An arginine on a helix stands out in this site, with a lysine next to it and an aspartate in the loop just beyond. It belongs to the target, an HTH luxR-type domain-containing protein from Nocardiopsaceae, and the binder is a nanobody. All structures and binding effects here are inferred by computation, not observed in experiments.

Target sequence: MRHFATHGERNGVKQHNGAGNSDSAAEISPEEAGLNDRERDVLRLLGAGYTNRQIARELHLAEPTVKKYLSRAMRKIDQPDRLRAGLYAYRHLIGG

Starting nanobody: QVQLVESGGGLVQPGGSLRLSCAASGITGEYVGMGWYRQAPGKQRELVARSWDDGELQYADSVKGRFTISRDNDKSTVYLQMNSLKPEDTAVYYCNIRTRDPSTGIFSRSWGQGTQVTVSS

Backbone model:
Amino acid sequence: MRHFATHGERNGVKQHNGAGNSDSAAEISPEEAGLNDRERDVLRLLGAGYTNRQIARELHLAEPTVKKYLSRAMRKIDQPDRLRAGLYAYRHLIGG
Amino acid sequence: QVQLVESGGGLVQPGGSLRLSCAASGITGEYVGMGWYRQAPGKQRELVARSWDDGELQYADSVKGRFTISRDNDKSTVYLQMNSLKPEDTAVYYCNIRTRDPSTGIFSRSWGQGTQVTVSS
Repeated sequence: MRHFATHGERNGVKQHNGAGNSDSAAEISPEEAGLNDRERDVLRLLGAGYTNRQIARELHLAEPTVKKYLSRAMRKIDQPDRLRAGLYAYRHLIGG
Repeated sequence: QVQLVESGGGLVQPGGSLRLSCAASGITGEYVGMGWYRQAPGKQRELVARSWDDGELQYADSVKGRFTISRDNDKSTVYLQMNSLKPEDTAVYYCNIRTRDPSTGIFSRSWGQGTQVTVSS
């Protein structure tokens, strides 16, 4: 039956196909997350098992700056802790 | 359950301005950020601008200097002021909110329905 129930649009809105986009089932891509180059670099090294000190040394940054980039990157990719952020980086940023 | 209501889209001539609004209600958990994404036909959704809980603002390079994001803390509302609009800004604009469960640290994302912005002569 069509849609005289023009509520199709309202139903679409009310059904919120976007609202069915729950959090952890579909990982946000690095592009959609809006990661900048430094955040990508930090995440790649995290995914490769580097400590913050090692990342700082590799990228020629202060350790507090690495911590800041990691914190911001983790929010952008929706990963709640360092371990999960490293796994995300392994899946999306390391290798090819 | 979070609900996002966008408004302010429409048709505008090149060089014109629009202001988008997104009001959030039903927020559970800790606020992390709100922002705007856009999707043109046949393209992936892209970040336009985002305001984070720590005051960080993010802008796509293509809109920097022309778009301004702001937030009304008292109203859980985010705004996007779009100036100097160009045809390439034509897209559906989506509001997005990010929250965090403080007990588990798990992030959640919610999206609005989208509002059409068309820049055409």

Numbering runs sequentially along each chain, without an antibody scheme, making those target residues R75, K76 and D78. Every replacement is made in the nanobody, whose binding loops are CDR1, CDR2 and CDR3, and each trial builds on the best design so far.

Problem: What does R109N do in CDR3?

Solution: It comes out level in the prediction and is not kept. Arginine forms a salt bridge with target D78, rests against I28 and D78, and hydrogen bonds to the A26 backbone. Asparagine offers only a hydrogen bond to D78, and contacts with target E32 and A33 vanish elsewhere. Why these losses cost so little is unclear.

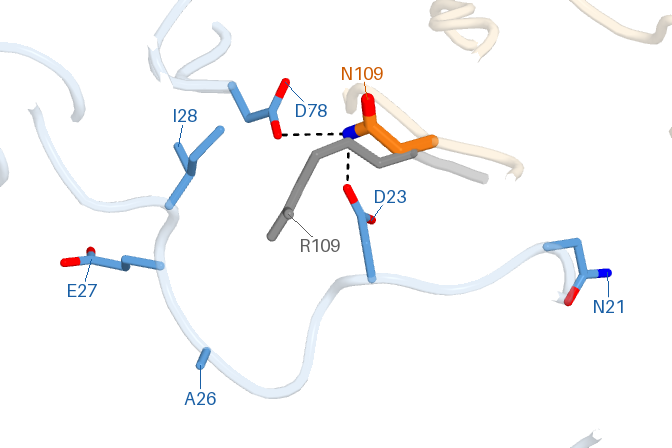
R109N near target A26, I28 and D78, with the old side chain gray, the new one orange and target residues blue. The close-ups each come from a single predicted structure, whose polar contacts are dashed; the text follows the consensus of the predictions, so the two can differ.

Problem: How does Q58N, a shorter amide in CDR2, fare?

Solution: The prediction is about even, so Q58 stays. Glutamine hydrogen bonds to the backbone of target G34 and leans on K76, while asparagine only grazes K76. Those contacts seem dispensable here.

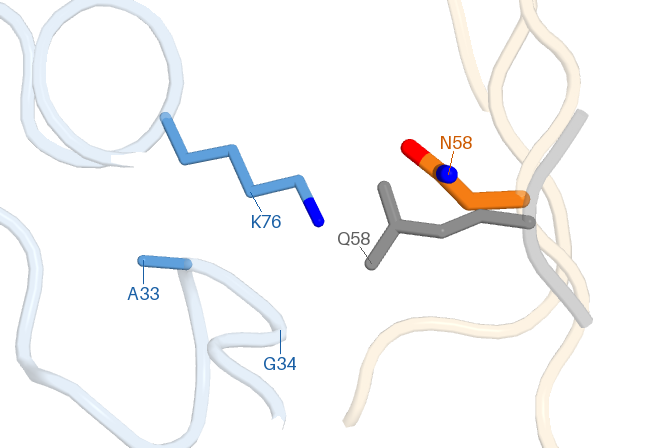
Q58N beside target A33, G34 and K76.

Problem: What about S108H in CDR3?

Solution: Another tie, and serine remains. Neither side chain holds a lasting contact with the target, which probably explains the indifference.

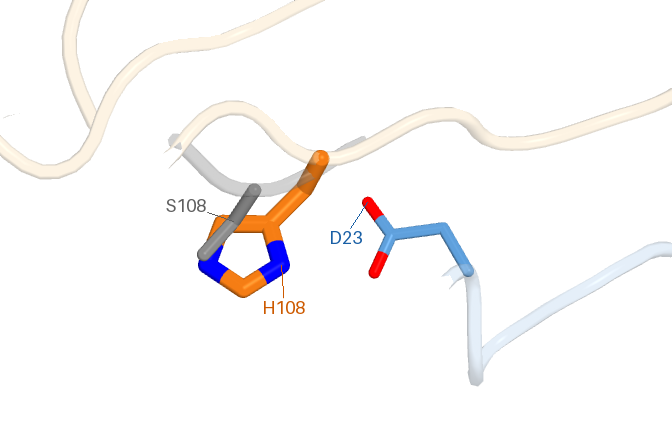
S108H with target D23.

Problem: What happens when D53S removes a charge from CDR2?

Solution: The variant draws level and is set aside. Aspartate pairs with target R75, whereas serine finds no stable partner, so this salt bridge appears to contribute little.

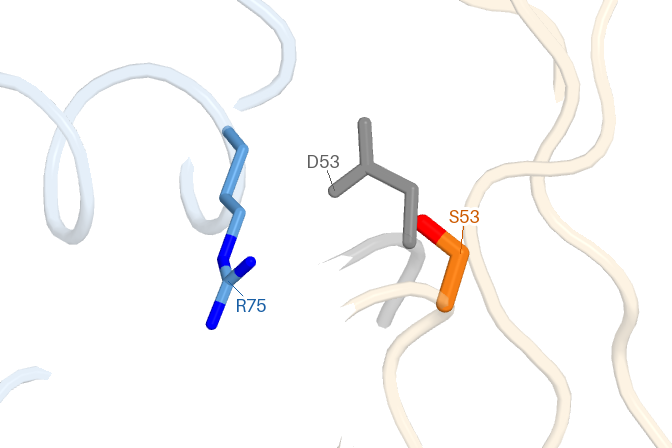
D53S near target R75.

Problem: Next door in CDR2, what does D54W do?

Solution: It comes out ahead in the prediction and is carried forward. Aspartate's salt bridges to target R72 and R75 give way to a tryptophan lying against R72, R75 and K76. These basic residues have long hydrocarbon stems, which plausibly suit a broad ring.

The shifted pose may contribute too. Binder E30 gains a salt bridge to target R75, and binder Y37 moves its hydrogen bond from the backbone of target E32 to the side chain, although binder E56 lets go of target R72.

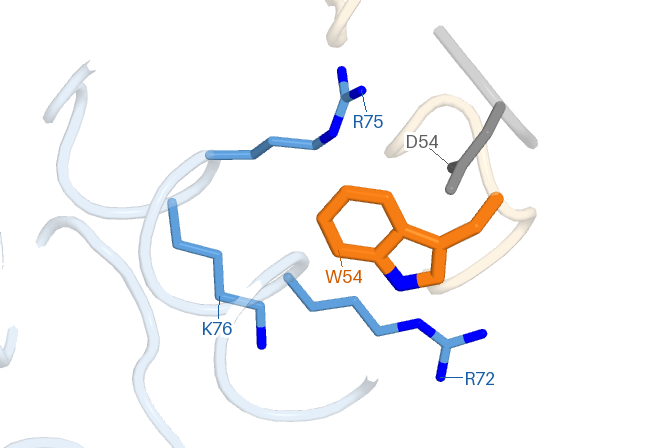
D54W with target R72, R75 and K76.

Problem: How does W54K compare at the same position?

Solution: Lysine falls far behind in the prediction, and W54 stays. The variant has no reliable pose, so its contacts are unknown. A likely reason is that it removes the ring and brings positive charge toward target R72, R75 and K76.

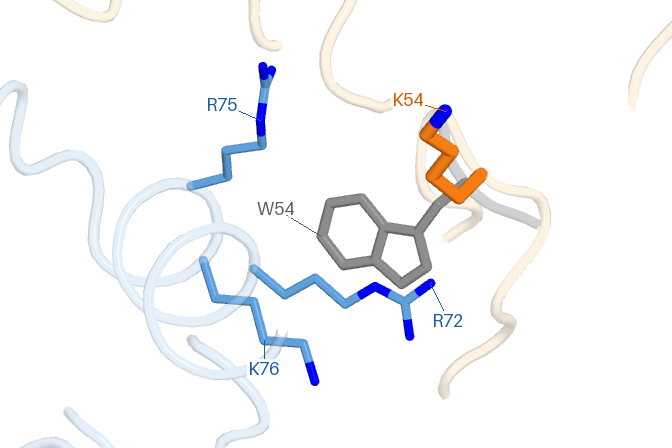
W54K laid onto the earlier design's pose, by target R72, R75 and K76.

Problem: Back in CDR3, what comes of R109H?

Solution: Histidine comes out ahead and joins the best design so far. By now, arginine's contact is just a salt bridge to target D78. Histidine both hydrogen bonds to D78 and sits against it, while binder F107 slips off target P80. A compact polar ring may fit more closely than arginine or asparagine, though asparagine was tried on an earlier design.

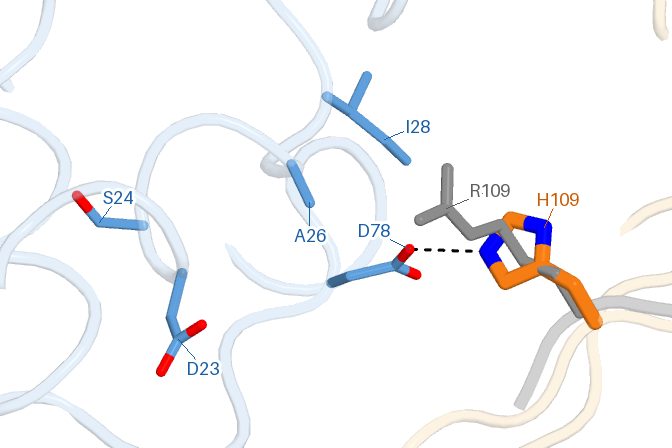
R109H near target A26, I28 and D78.

Problem: What is the effect of V32Y in CDR1?

Solution: The two finish about even, and valine is retained. Valine only brushes target R75, while tyrosine presses against it and hydrogen bonds to target D78. The nanobody also adopts a different pose, which may offset the added contacts.

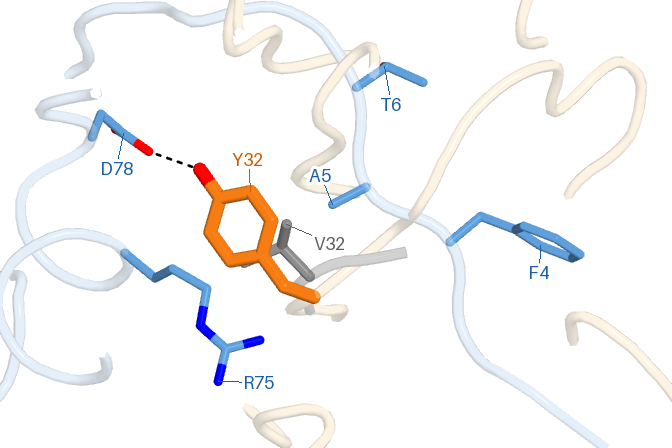
V32Y near target F4, R75 and D78, with the old binder laid onto the new pose.

Problem: What does the extra hydroxyl of F107Y do in CDR3?

Solution: The prediction hardly moves, so F107 stays. Either ring lies against target R75, D78 and Q79, and the hydroxyl adds no hydrogen bond to the target.

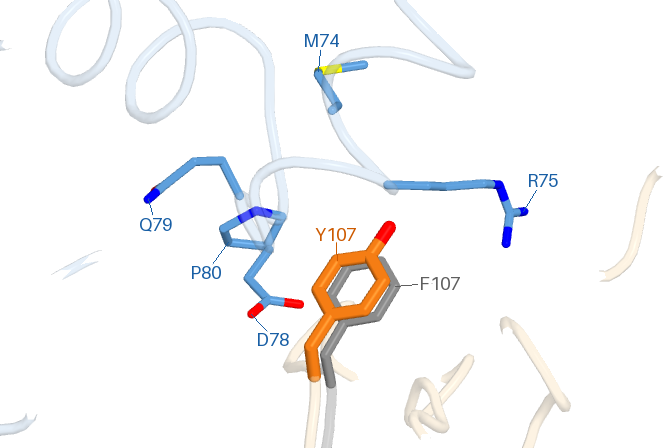
F107Y by target R75, D78 and Q79, with the old binder laid onto the new pose.

Problem: How does R98Y fare near the start of CDR3?

Solution: It comes out behind and is dropped. Arginine hydrogen bonds to the backbone of target R75 and K76 and lies against D78 in a salt bridge. Tyrosine hydrogen bonds to the R75 backbone and D78, but loses the K76 bond and the charge pairing. Binder Y37 and R50 also lose their contacts with target E32. Positive charge probably matters here, since a helix's end exposes partially negative backbone oxygens.

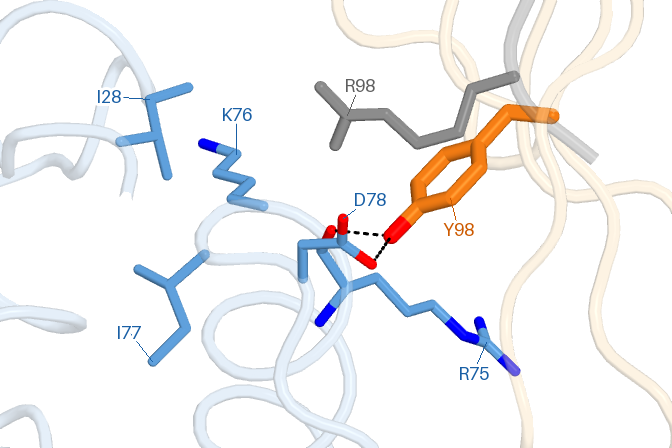
R98Y with target R75, K76 and D78.

Problem: And R98P?

Solution: Proline also trails in the prediction, leaving R98 in place. The links to target R75, K76 and D78 disappear, and the pose changes. Proline cannot donate hydrogen bonds, and its rigid ring may also reshape the loop.

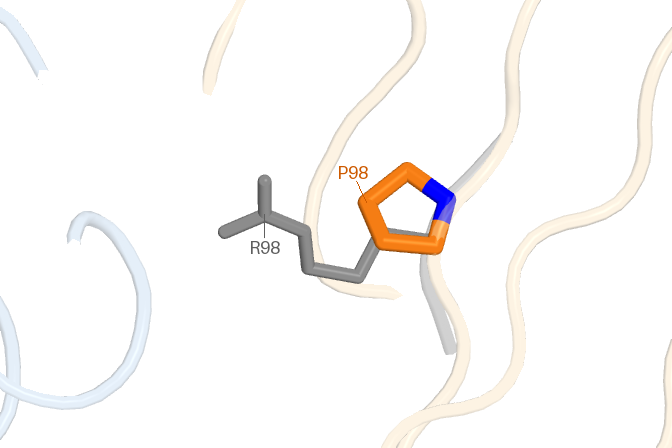
R98P, with the old binder laid onto the new pose and no target residue close enough to draw.

Problem: What does E30P do in CDR1?

Solution: It lands behind, so glutamate stays. The salt bridge to target R75 goes, proline makes no lasting contact, and binder Y37 no longer rests on target E32. Binder R100 stops crowding the like-charged R75, but that relief apparently does not compensate.

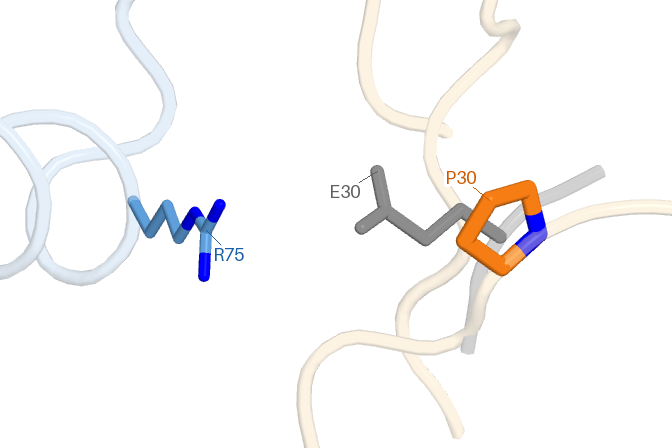
E30P near target R75.

Problem: What follows from I106W in CDR3?

Solution: The prediction puts tryptophan ahead, and it is kept. Isoleucine merely skims target P80, while tryptophan settles against both P80 and R84. Proline rings and arginine side chains are good partners for an aromatic face, so the wider coverage likely explains the gain.

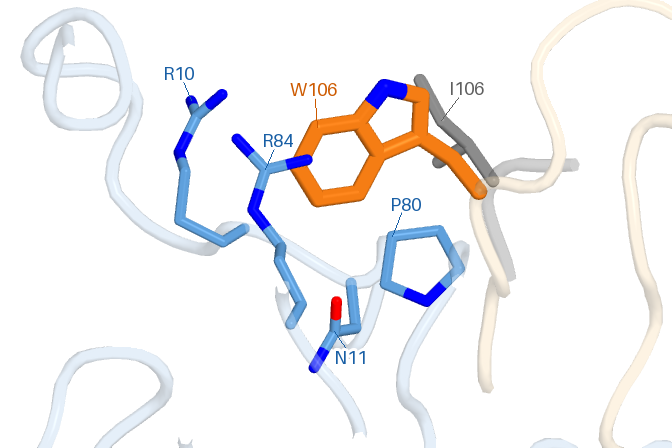
I106W by target P80 and R84, with the old binder laid onto the new pose.

Problem: How does an aromatic replacement in CDR1, E30F, turn out?

Solution: It comes out far behind and is discarded. Phenylalanine gives up the salt bridge to target R75 without finding another contact, although binder R100 again moves clear of R75. Both replacements at this position suggest that the acid matters, but the contacts do not explain why this loss is larger.

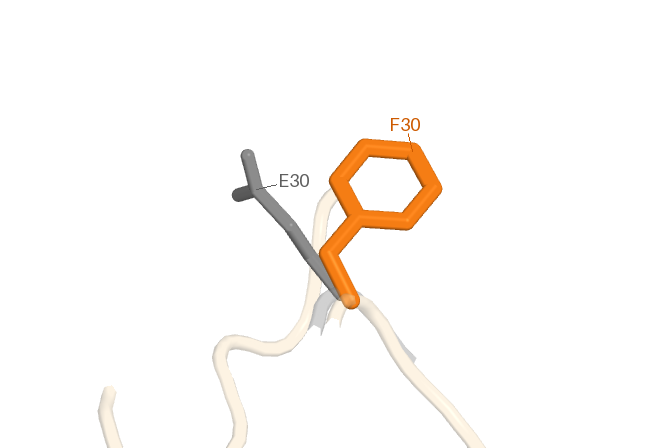
E30F, with the old binder laid onto the new pose and no target residue close enough to draw.

Problem: With W106 now present, what does R98Y do?

Solution: Once more it finishes behind and is not kept. Tyrosine hydrogen bonds to target D78 and the R75 backbone, but lacks arginine's salt bridge and K76 backbone bond. This time binder H109 also loses hold of D78, and binder Y37 loses its hydrogen bond to target E32.

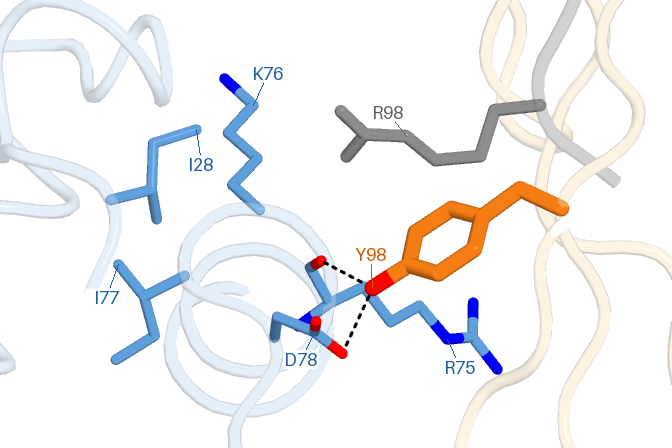
R98Y beside target R75, K76 and D78.

Problem: What happens with R50K, which preserves a positive charge in CDR2?

Solution: Lysine comes out behind in the prediction, so R50 remains. Arginine hydrogen bonds to the backbone of target E32, whereas lysine has no stable contact, and binder Y37 loses its own hydrogen bond to E32. Arginine's reach and shape may count for more than charge alone here.

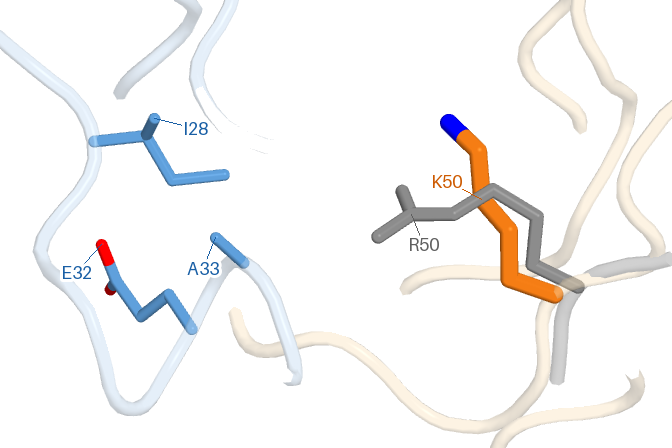
R50K near target I28, E32 and A33.

Problem: How does the same exchange fare in CDR3, as R98K?

Solution: It moves ahead in the prediction and is kept. Lysine preserves the backbone hydrogen bonds to target R75 and K76 and the salt bridge to D78, shedding only arginine's close packing against D78. This supports the idea that tyrosine and proline lack a needed positive charge, though the contacts do not show why lysine beats arginine.

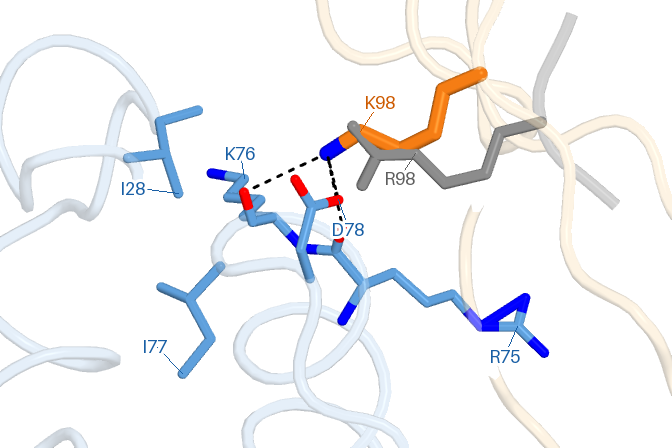
R98K with target R75, K76 and D78.

The best design overall is D54W/R98K/I106W/R109H, which comes out far ahead of the start and has a confidently predicted interface.

Final nanobody: QVQLVESGGGLVQPGGSLRLSCAASGITGEYVGMGWYRQAPGKQRELVARSWDWGELQYADSVKGRFTISRDNDKSTVYLQMNSLKPEDTAVYYCNIKTRDPSTGWFSHSWGQGTQVTVSS

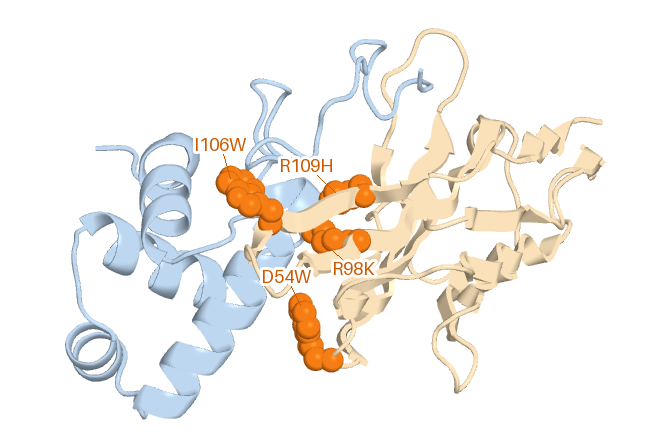
The final complex, with the target pale blue, the binder pale orange and side chains that differ from the start as orange spheres.

The predictions favor a binder that combines aromatic packing with well-placed charges. They favor tryptophan at binder position 54, across target R72, R75 and K76, and at 106, against target P80 and R84. Position 98 does best with lysine, which links the end of the target helix to D78. Histidine at 109 also engages D78, and either phenylalanine or tyrosine serves at 107.

They also favor keeping binder E30 opposite target R75, and keeping binder R50, even though its backbone bond is absent from the final model. Framework residue Y37 holds target E32, but no trial tests it directly. The choices to avoid are lysine at 54 or 50, an uncharged residue such as tyrosine or proline at 98, and proline or phenylalanine in place of the acid at 30.